# Designing a minibinder for a Kunitz domain

A tyrosine on a surface loop marks this binding site, flanked by a phenylalanine and by strands bearing both nonpolar and charged side chains. The target is a BPTI/Kunitz inhibitor domain-containing protein from Bombycoidea, and the binder is a helical miniprotein of 69 residues. All structures here are computed, so every effect on binding is a prediction rather than a measurement.

Target sequence: MLSVLYKFILFMHTFAVVYFYIEGAKLNTTASEEDISSHDWTVLCKFQANRFDCTNGKELYRKFYYDLKMEDCKTFNFGQCPNSMNHFDTLDDCQSTCRDRGLRPIDYNISAKIYCQLQPDFGECNSYYPMWYFDVSHRTCHGFSYSGCGGNKNRFPDSQTCSTTCITALHLYSTFS

Starting binder: DDDDRERYRRRFIRRLRRRLRRLLRQFYGEDYDGIDLDNFRQFLRRFPPEMRRFIIDEKDDLHREMQNE

This is the structural model for those sequences.
Amino acid sequence: MLSVLYKFILFMHTFAVVYFYIEGAKLNTTASEEDISSHDWTVLCKFQANRFDCTNGKELYRKFYYDLKMEDCKTFNFGQCPNSMNHFDTLDDCQSTCRDRGLRPIDYNISAKIYCQLQPDFGECNSYYPMWYFDVSHRTCHGFSYSGCGGNKNRFPDSQTCSTTCITALHLYSTFS
Amino acid sequence: DDDDRERYRRRFIRRLRRRLRRLLRQFYGEDYDGIDLDNFRQFLRRFPPEMRRFIIDEKDDLHREMQNE
């Protein structure tokens, strides 16, 4: 009886250790191969409309994007850069995906690869603080006014911190604006 | 410093109110009284989406102008 119980406990412990190791390896592999397109539309609808020309002047497409300032969709010239997800072929697709569903707040456990691409957000308070956000269309940091609470992480106290963080995270070294 | 932040806030609100009076006069043809910027998001709710975008852009344009001074 004790020998059987001991063997069962040892088996269950070994199985649990192997199981957690496998799950840890899966999570580690997924994190190391992060794909921006795997994120939920609650995040992707809040990306900036990326107007940077990735076509080398060949062809731009008129697309729709969700604008947080308007809380609705509008047109823009899409430069076809990879990993730019806030663009739609039709107004109906943009509105049904981003406007009509209601967007939940973003989880603050997102990487700089994600938050450097978010539209700047004034936030929920009543102050006016001078801050910077990374502008993906110009690949430079721009000033904006921040309320003091809420919003997202595309917000920096100075231009150098903004540039260092986002140019590094998006691998935009040697880019001239 | 809290004193510097409050001084900046007062200057910013004063200048923004002047710009918004001009903007709103341009689009609506009349002067707005009582532009209350102590709650910016509540102020924005008075306007349609296109005007909210213009007001937000004016706020951020003013901010960038003041950073260059």

Each round alters the parent sequence, meaning the best binder so far.

## Around the tyrosine loop and its neighboring strand

What happens with Leu37→Ile in a binder loop and Lys59→Met in helix 3? The variant ranks far worse. Leu37 formed a backbone hydrogen bond to target Tyr128, while Lys59 lay against target Phe122, Tyr128 and Ser145 and bonded to the serine's backbone. The variant has no reliable bound model, so neither change can be singled out.

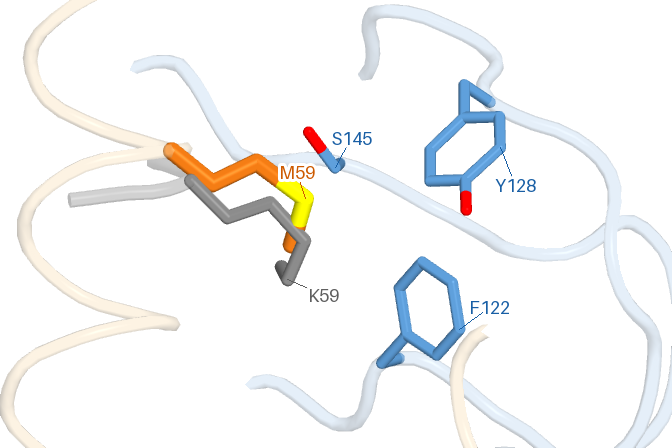
Lys59→Met is shown near target Phe122, Tyr128 and Ser145, with the old side chain gray, the new one orange and target residues blue. The close-ups each come from a single predicted structure, whose polar contacts are dashed; the text follows the consensus of the predictions, so the two can differ.

How does helix 3 respond to Asp60→Trp and His63→Ser? Predicted affinity decreases sharply, and the binder's placement becomes uncertain. Both original residues touched target Phe144 and hydrogen-bonded to the backbone of its strand. Tryptophan may crowd that strand, while serine may cover too little of it.

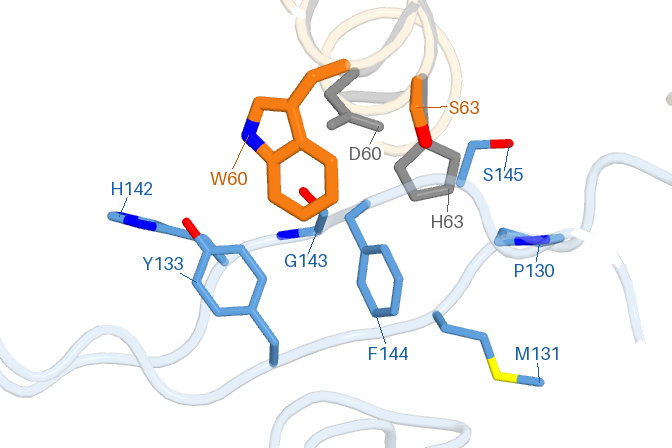
Asp60→Trp and His63→Ser are overlaid on the parent's pose beside target Pro130, Phe144 and Ser145.

What follows from Ile13→Met in helix 1 and Asn39→Lys in the loop? The pair is predicted to impair binding severely. Ile13 rested on target Tyr128 and Asn39 on target Asn126. Longer, more flexible side chains might fit less snugly, but there is no dependable complex to confirm this.

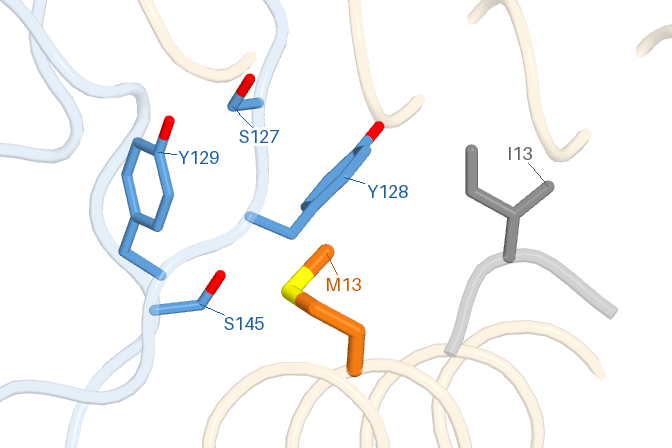
Ile13→Met is overlaid on the parent's pose near target Ser127, Tyr128 and Tyr129.

How do Ile13→Tyr, Arg52→Asn and Ile56→Leu fare together? They rank far worse, with no clear binding arrangement. Ile13 met target Tyr128, while in helix 3 Arg52 formed a salt bridge with target Glu71 and Ile56 touched target Lys69. Neutral asparagine cannot keep that charge pairing, which is one possible cost.

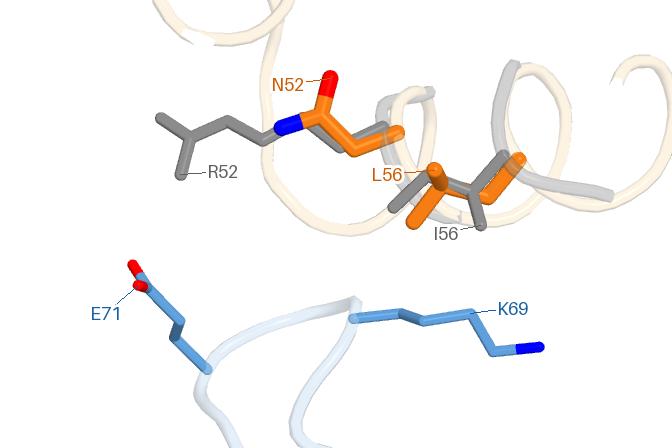
Arg52→Asn and Ile56→Leu appear on the parent's pose with target Lys69 and Glu71.

What is the effect of Leu37→Val, Asp38→Gln and Asp60→Glu? Predicted affinity decreases greatly. Leu37 bonded to target Tyr128, Asp38 only grazed target Asn126, and Asp60 bonded to the backbone of target Ser145. The new contacts are uncertain, though valine's branching could reshape the binder loop and glutamate could overshoot the serine.

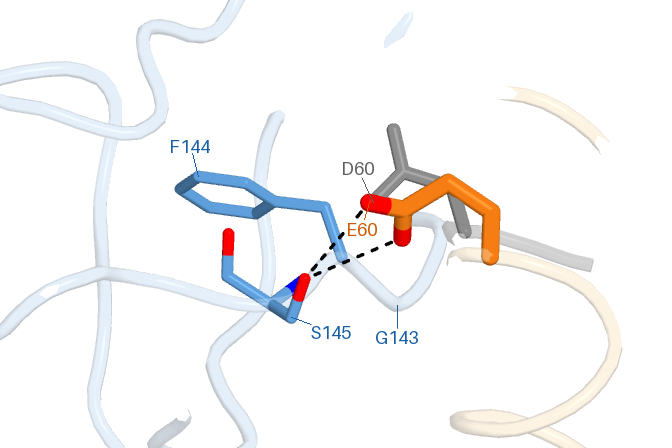
Asp60→Glu is shown beside target Gly143, Phe144 and Ser145.

Where do Leu37→Asp and Arg64→Thr leave the design? It ranks far worse and cannot be placed reliably. Besides the Leu37 bond to target Tyr128, the parent sequence has Arg64 reaching from helix 3 to the backbone of target Gly143. Threonine may be too short for that, and position 37 may prefer leucine's shape.

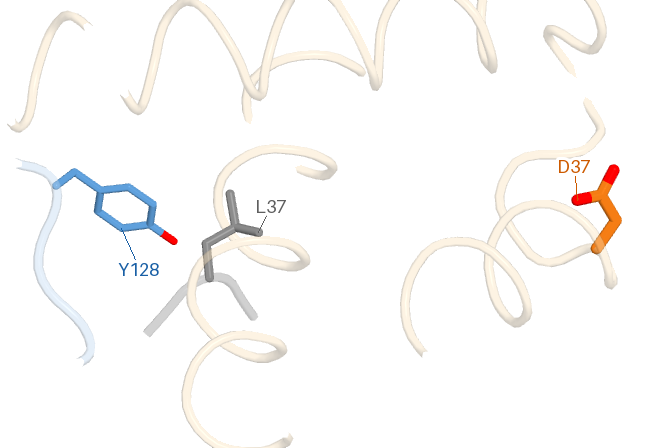
Leu37→Asp is overlaid on the parent's pose next to target Tyr128.

## The polar edges

What comes of Asn39→Phe, Arg53→Lys and Ile56→Tyr? This round is predicted to impair binding heavily. Asn39 touched target Asn126, Ile56 touched target Lys69, and Arg53 lay on target Met70 near the positive Lys74. Lysine retains that like charge, and the two rings may be too bulky, although no trustworthy model shows where they go.

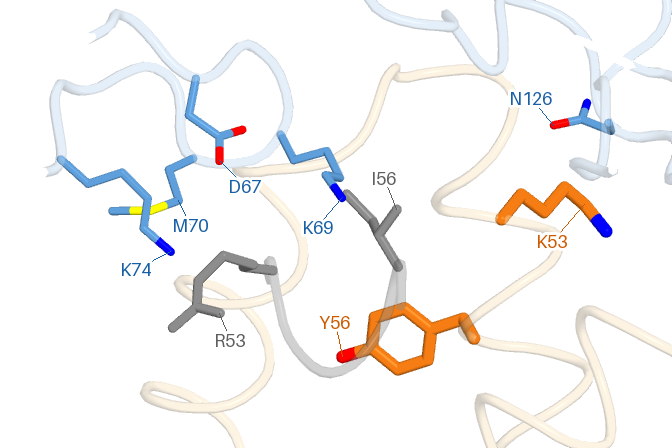
Arg53→Lys and Ile56→Tyr appear on the parent's pose near target Lys69, Met70 and Lys74.

What if the charges shift through Asn39→Asp and Glu50→Arg? The design ranks far worse, without a well-defined complex. Asn39 contacted target Asn126, and Glu50 in helix 3 merely brushed target Met70. These modest contacts do not explain so large a loss.

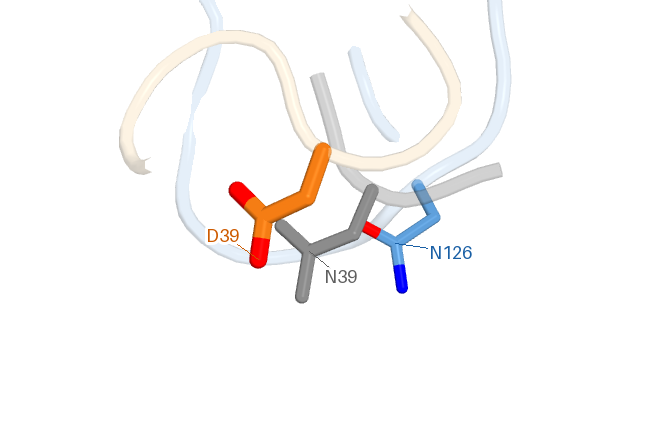
Asn39→Asp is shown with target Asn126.

## The aromatic patch and the strand beneath helix 3

How does the binder fare with Phe12→Glu, Ile56→Trp and His63→Lys? Predicted affinity decreases steeply, and no convincing bound structure emerges. Phe12 lay against target Tyr128, Ile56 against target Lys69, and His63 across target Pro130 and Gly143 to Ser145. Burying charges at positions 12 and 63 is plausibly costly, as is tryptophan's bulk.

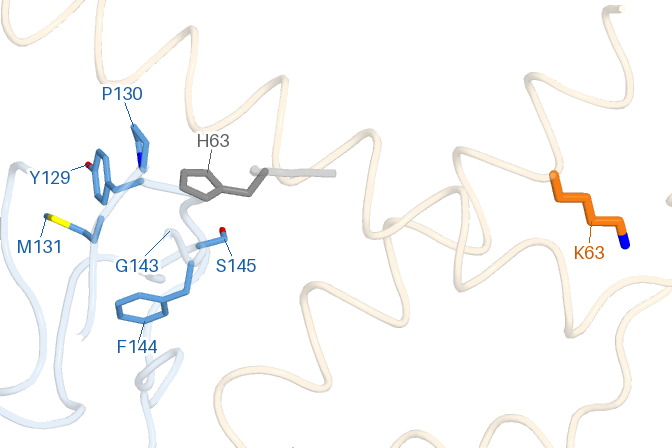
His63→Lys is overlaid on the parent's pose among target Pro130, Gly143, Phe144 and Ser145.

What do Ile56→Leu, Asp60→Asn and His63→Val do to the design? It ranks better and becomes the parent sequence. Leu56 still touches target Lys69 and now reaches target Phe122. Asn60 keeps aspartate's contact with target Phe144 and its bond to the Ser145 backbone, without the charge. Val63 covers the same target residues as histidine but gives up the hydrogen bond to Phe144.

Elsewhere, binder Arg41 and Leu44 gain contact with target Phe122, while binder Lys59 loses it. Compact, neutral side chains may be easier to bury here, but the three changes share the credit.

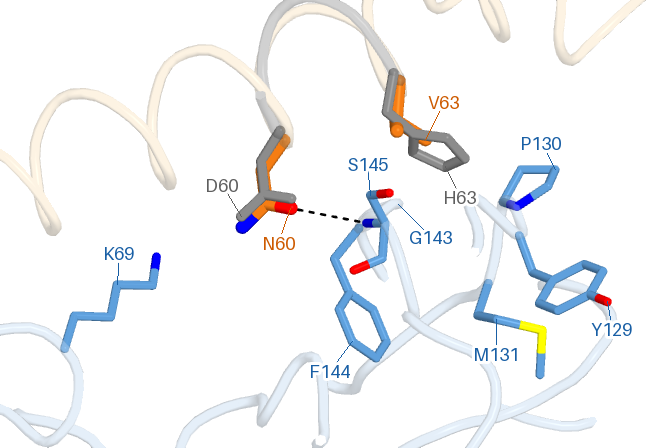
Asp60→Asn and His63→Val are shown with target Pro130, Gly143, Phe144 and Ser145.

What results from Arg41→Pro in helix 2, Leu56→Arg and Asn60→Trp? They are predicted to impair binding drastically, leaving the new contacts unresolved. Arg41 formed a salt bridge with target Glu124 and hydrogen bonds to target Gly123 and Asn126; proline lacks both its charge and its backbone NH. The other changes may disturb the fit of Leu56 on target Phe122 and Asn60 on target Phe144.

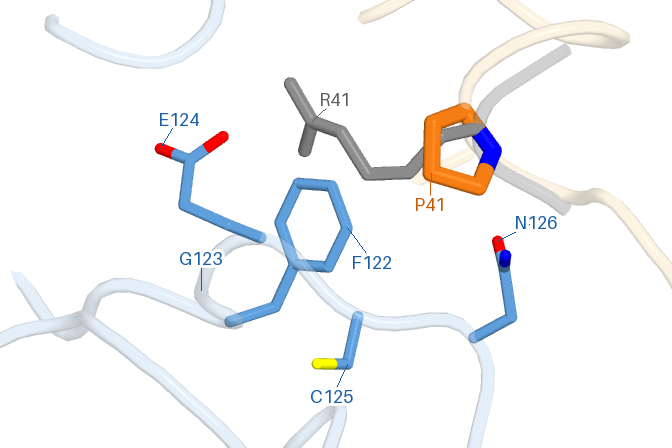
Arg41→Pro appears on the parent's pose beside target Phe122, Gly123, Glu124 and Asn126.

How do Phe12→Asn and Asn39→Leu compare with the parent sequence? They rank far worse, with no credible placement on the target. Phe12 pressed against target Tyr128, whereas Asn39 only skimmed target Asn126. Lost aromatic packing is a reasonable suspect, though every replacement at position 39 also accompanies a large drop.

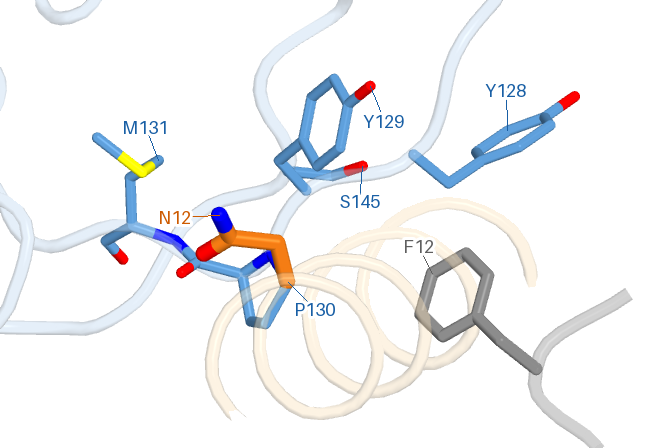
Phe12→Asn is overlaid on the parent's pose near target Tyr128, Tyr129 and Pro130.

## Along the length of helix 3

What happens with Asp38→Glu in the loop and Pro49→Leu in helix 3? Predicted affinity decreases sharply, and the bound arrangement is unclear. Asp38 hardly met target Asn126, while Pro49 sat against target Met70. Proline's rigidity may help shape the start of the helix, but the contacts alone do not account for the result.

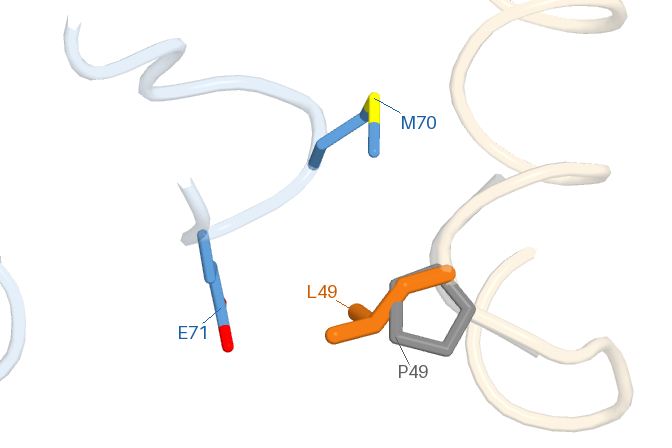
Pro49→Leu appears on the parent's pose with target Met70 and Glu71.

What follows from Glu58→Gln and Lys59→Leu? Predicted affinity increases greatly, and both changes enter the parent sequence. Position 58 makes no lasting target contact before or after. Lys59 touched target Tyr128 and hydrogen-bonded to Ser145; leucine gives up that bonding and nestles against target Phe122, Tyr128 and Ser145. Binder Glu50 also settles on target Met70, while Leu44 leaves target Phe122 and Arg53 loses a salt bridge to target Asp67.

A branched nonpolar side chain probably suits this aromatic patch better than a charged one, although Gln58 may contribute indirectly. Methionine, also nonpolar, fares badly in the first round, perhaps because of its shape, the accompanying Leu37→Ile or the different parent sequence.

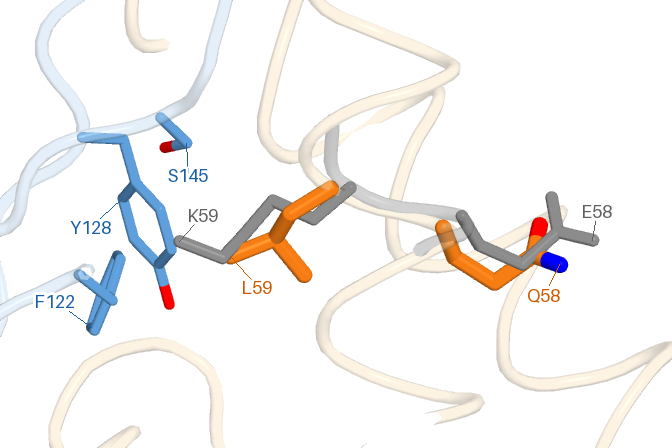
Glu58→Gln and Lys59→Leu are shown with target Phe122, Tyr128 and Ser145.

What is the effect of Arg9→Phe in helix 1 with Pro49→Met? The pair ranks worse. Arg9 lightly brushed target Asn126, Ser127 and Tyr128, and phenylalanine brushes only Tyr128. Met49 keeps proline's contact with target Met70 and adds target Glu71. The contacts offer no clear cause, though an exposed ring or a more flexible helix start could outweigh the added packing.

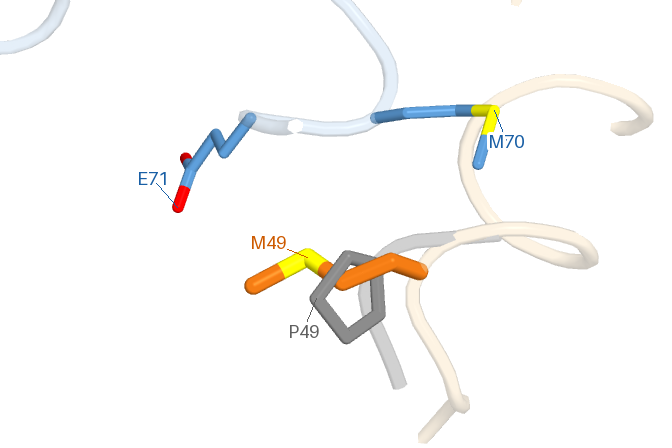
Pro49→Met is shown beside target Met70 and Glu71.

Where do Arg52→Ser, Val63→Arg and Arg64→Lys lead? They are predicted to impair binding severely and yield no dependable complex. Serine cannot replace the salt bridge from Arg52 to target Glu71. Arginine may overfill valine's place between target Pro130 and Phe144, and lysine may not reproduce the bond from Arg64 to target Gly143.

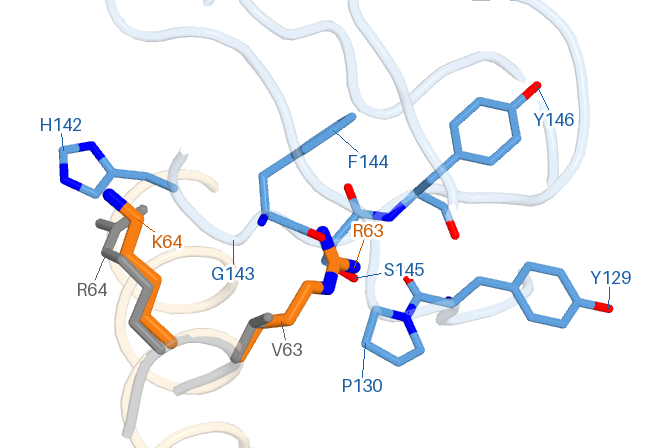
Val63→Arg and Arg64→Lys are overlaid on the parent's pose near target Pro130, Gly143 and Phe144.

## The whole interface

The best design carries Ile56→Leu, Glu58→Gln, Lys59→Leu, Asp60→Asn and His63→Val, all in helix 3. It ranks far better than the start, and its interface is modeled with confidence.

Final binder: DDDDRERYRRRFIRRLRRRLRRLLRQFYGEDYDGIDLDNFRQFLRRFPPEMRRFILDQLNDLVREMQNE

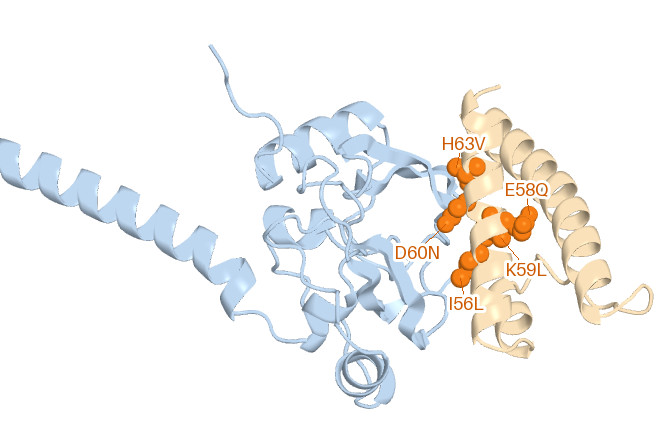
The final complex shows the target in pale blue and the binder in pale orange, with side chains that differ from the start as orange spheres.

The predictions favor a binder that surrounds target Phe122 and Tyr128 with nonpolar side chains, here Phe12, Ile13, Phe40, Leu56 and Leu59. Along the target strand from Gly143 to Ser145, they favor compact Val63 and a short, neutral hydrogen-bonding Asn60, with Arg64 reaching the backbone. At the rim, binder Arg41, Arg52 and Asp57 pair with target Glu124, Glu71 and Lys69, respectively.

They disfavor large aromatics or arginine at binder position 56, longer side chains at 60, serine or long positive residues at 63, and polar residues at 12. Replacing Leu37, Asn39 or Pro49 also looks risky. Because every round combines changes, these preferences are inferences from groups of substitutions.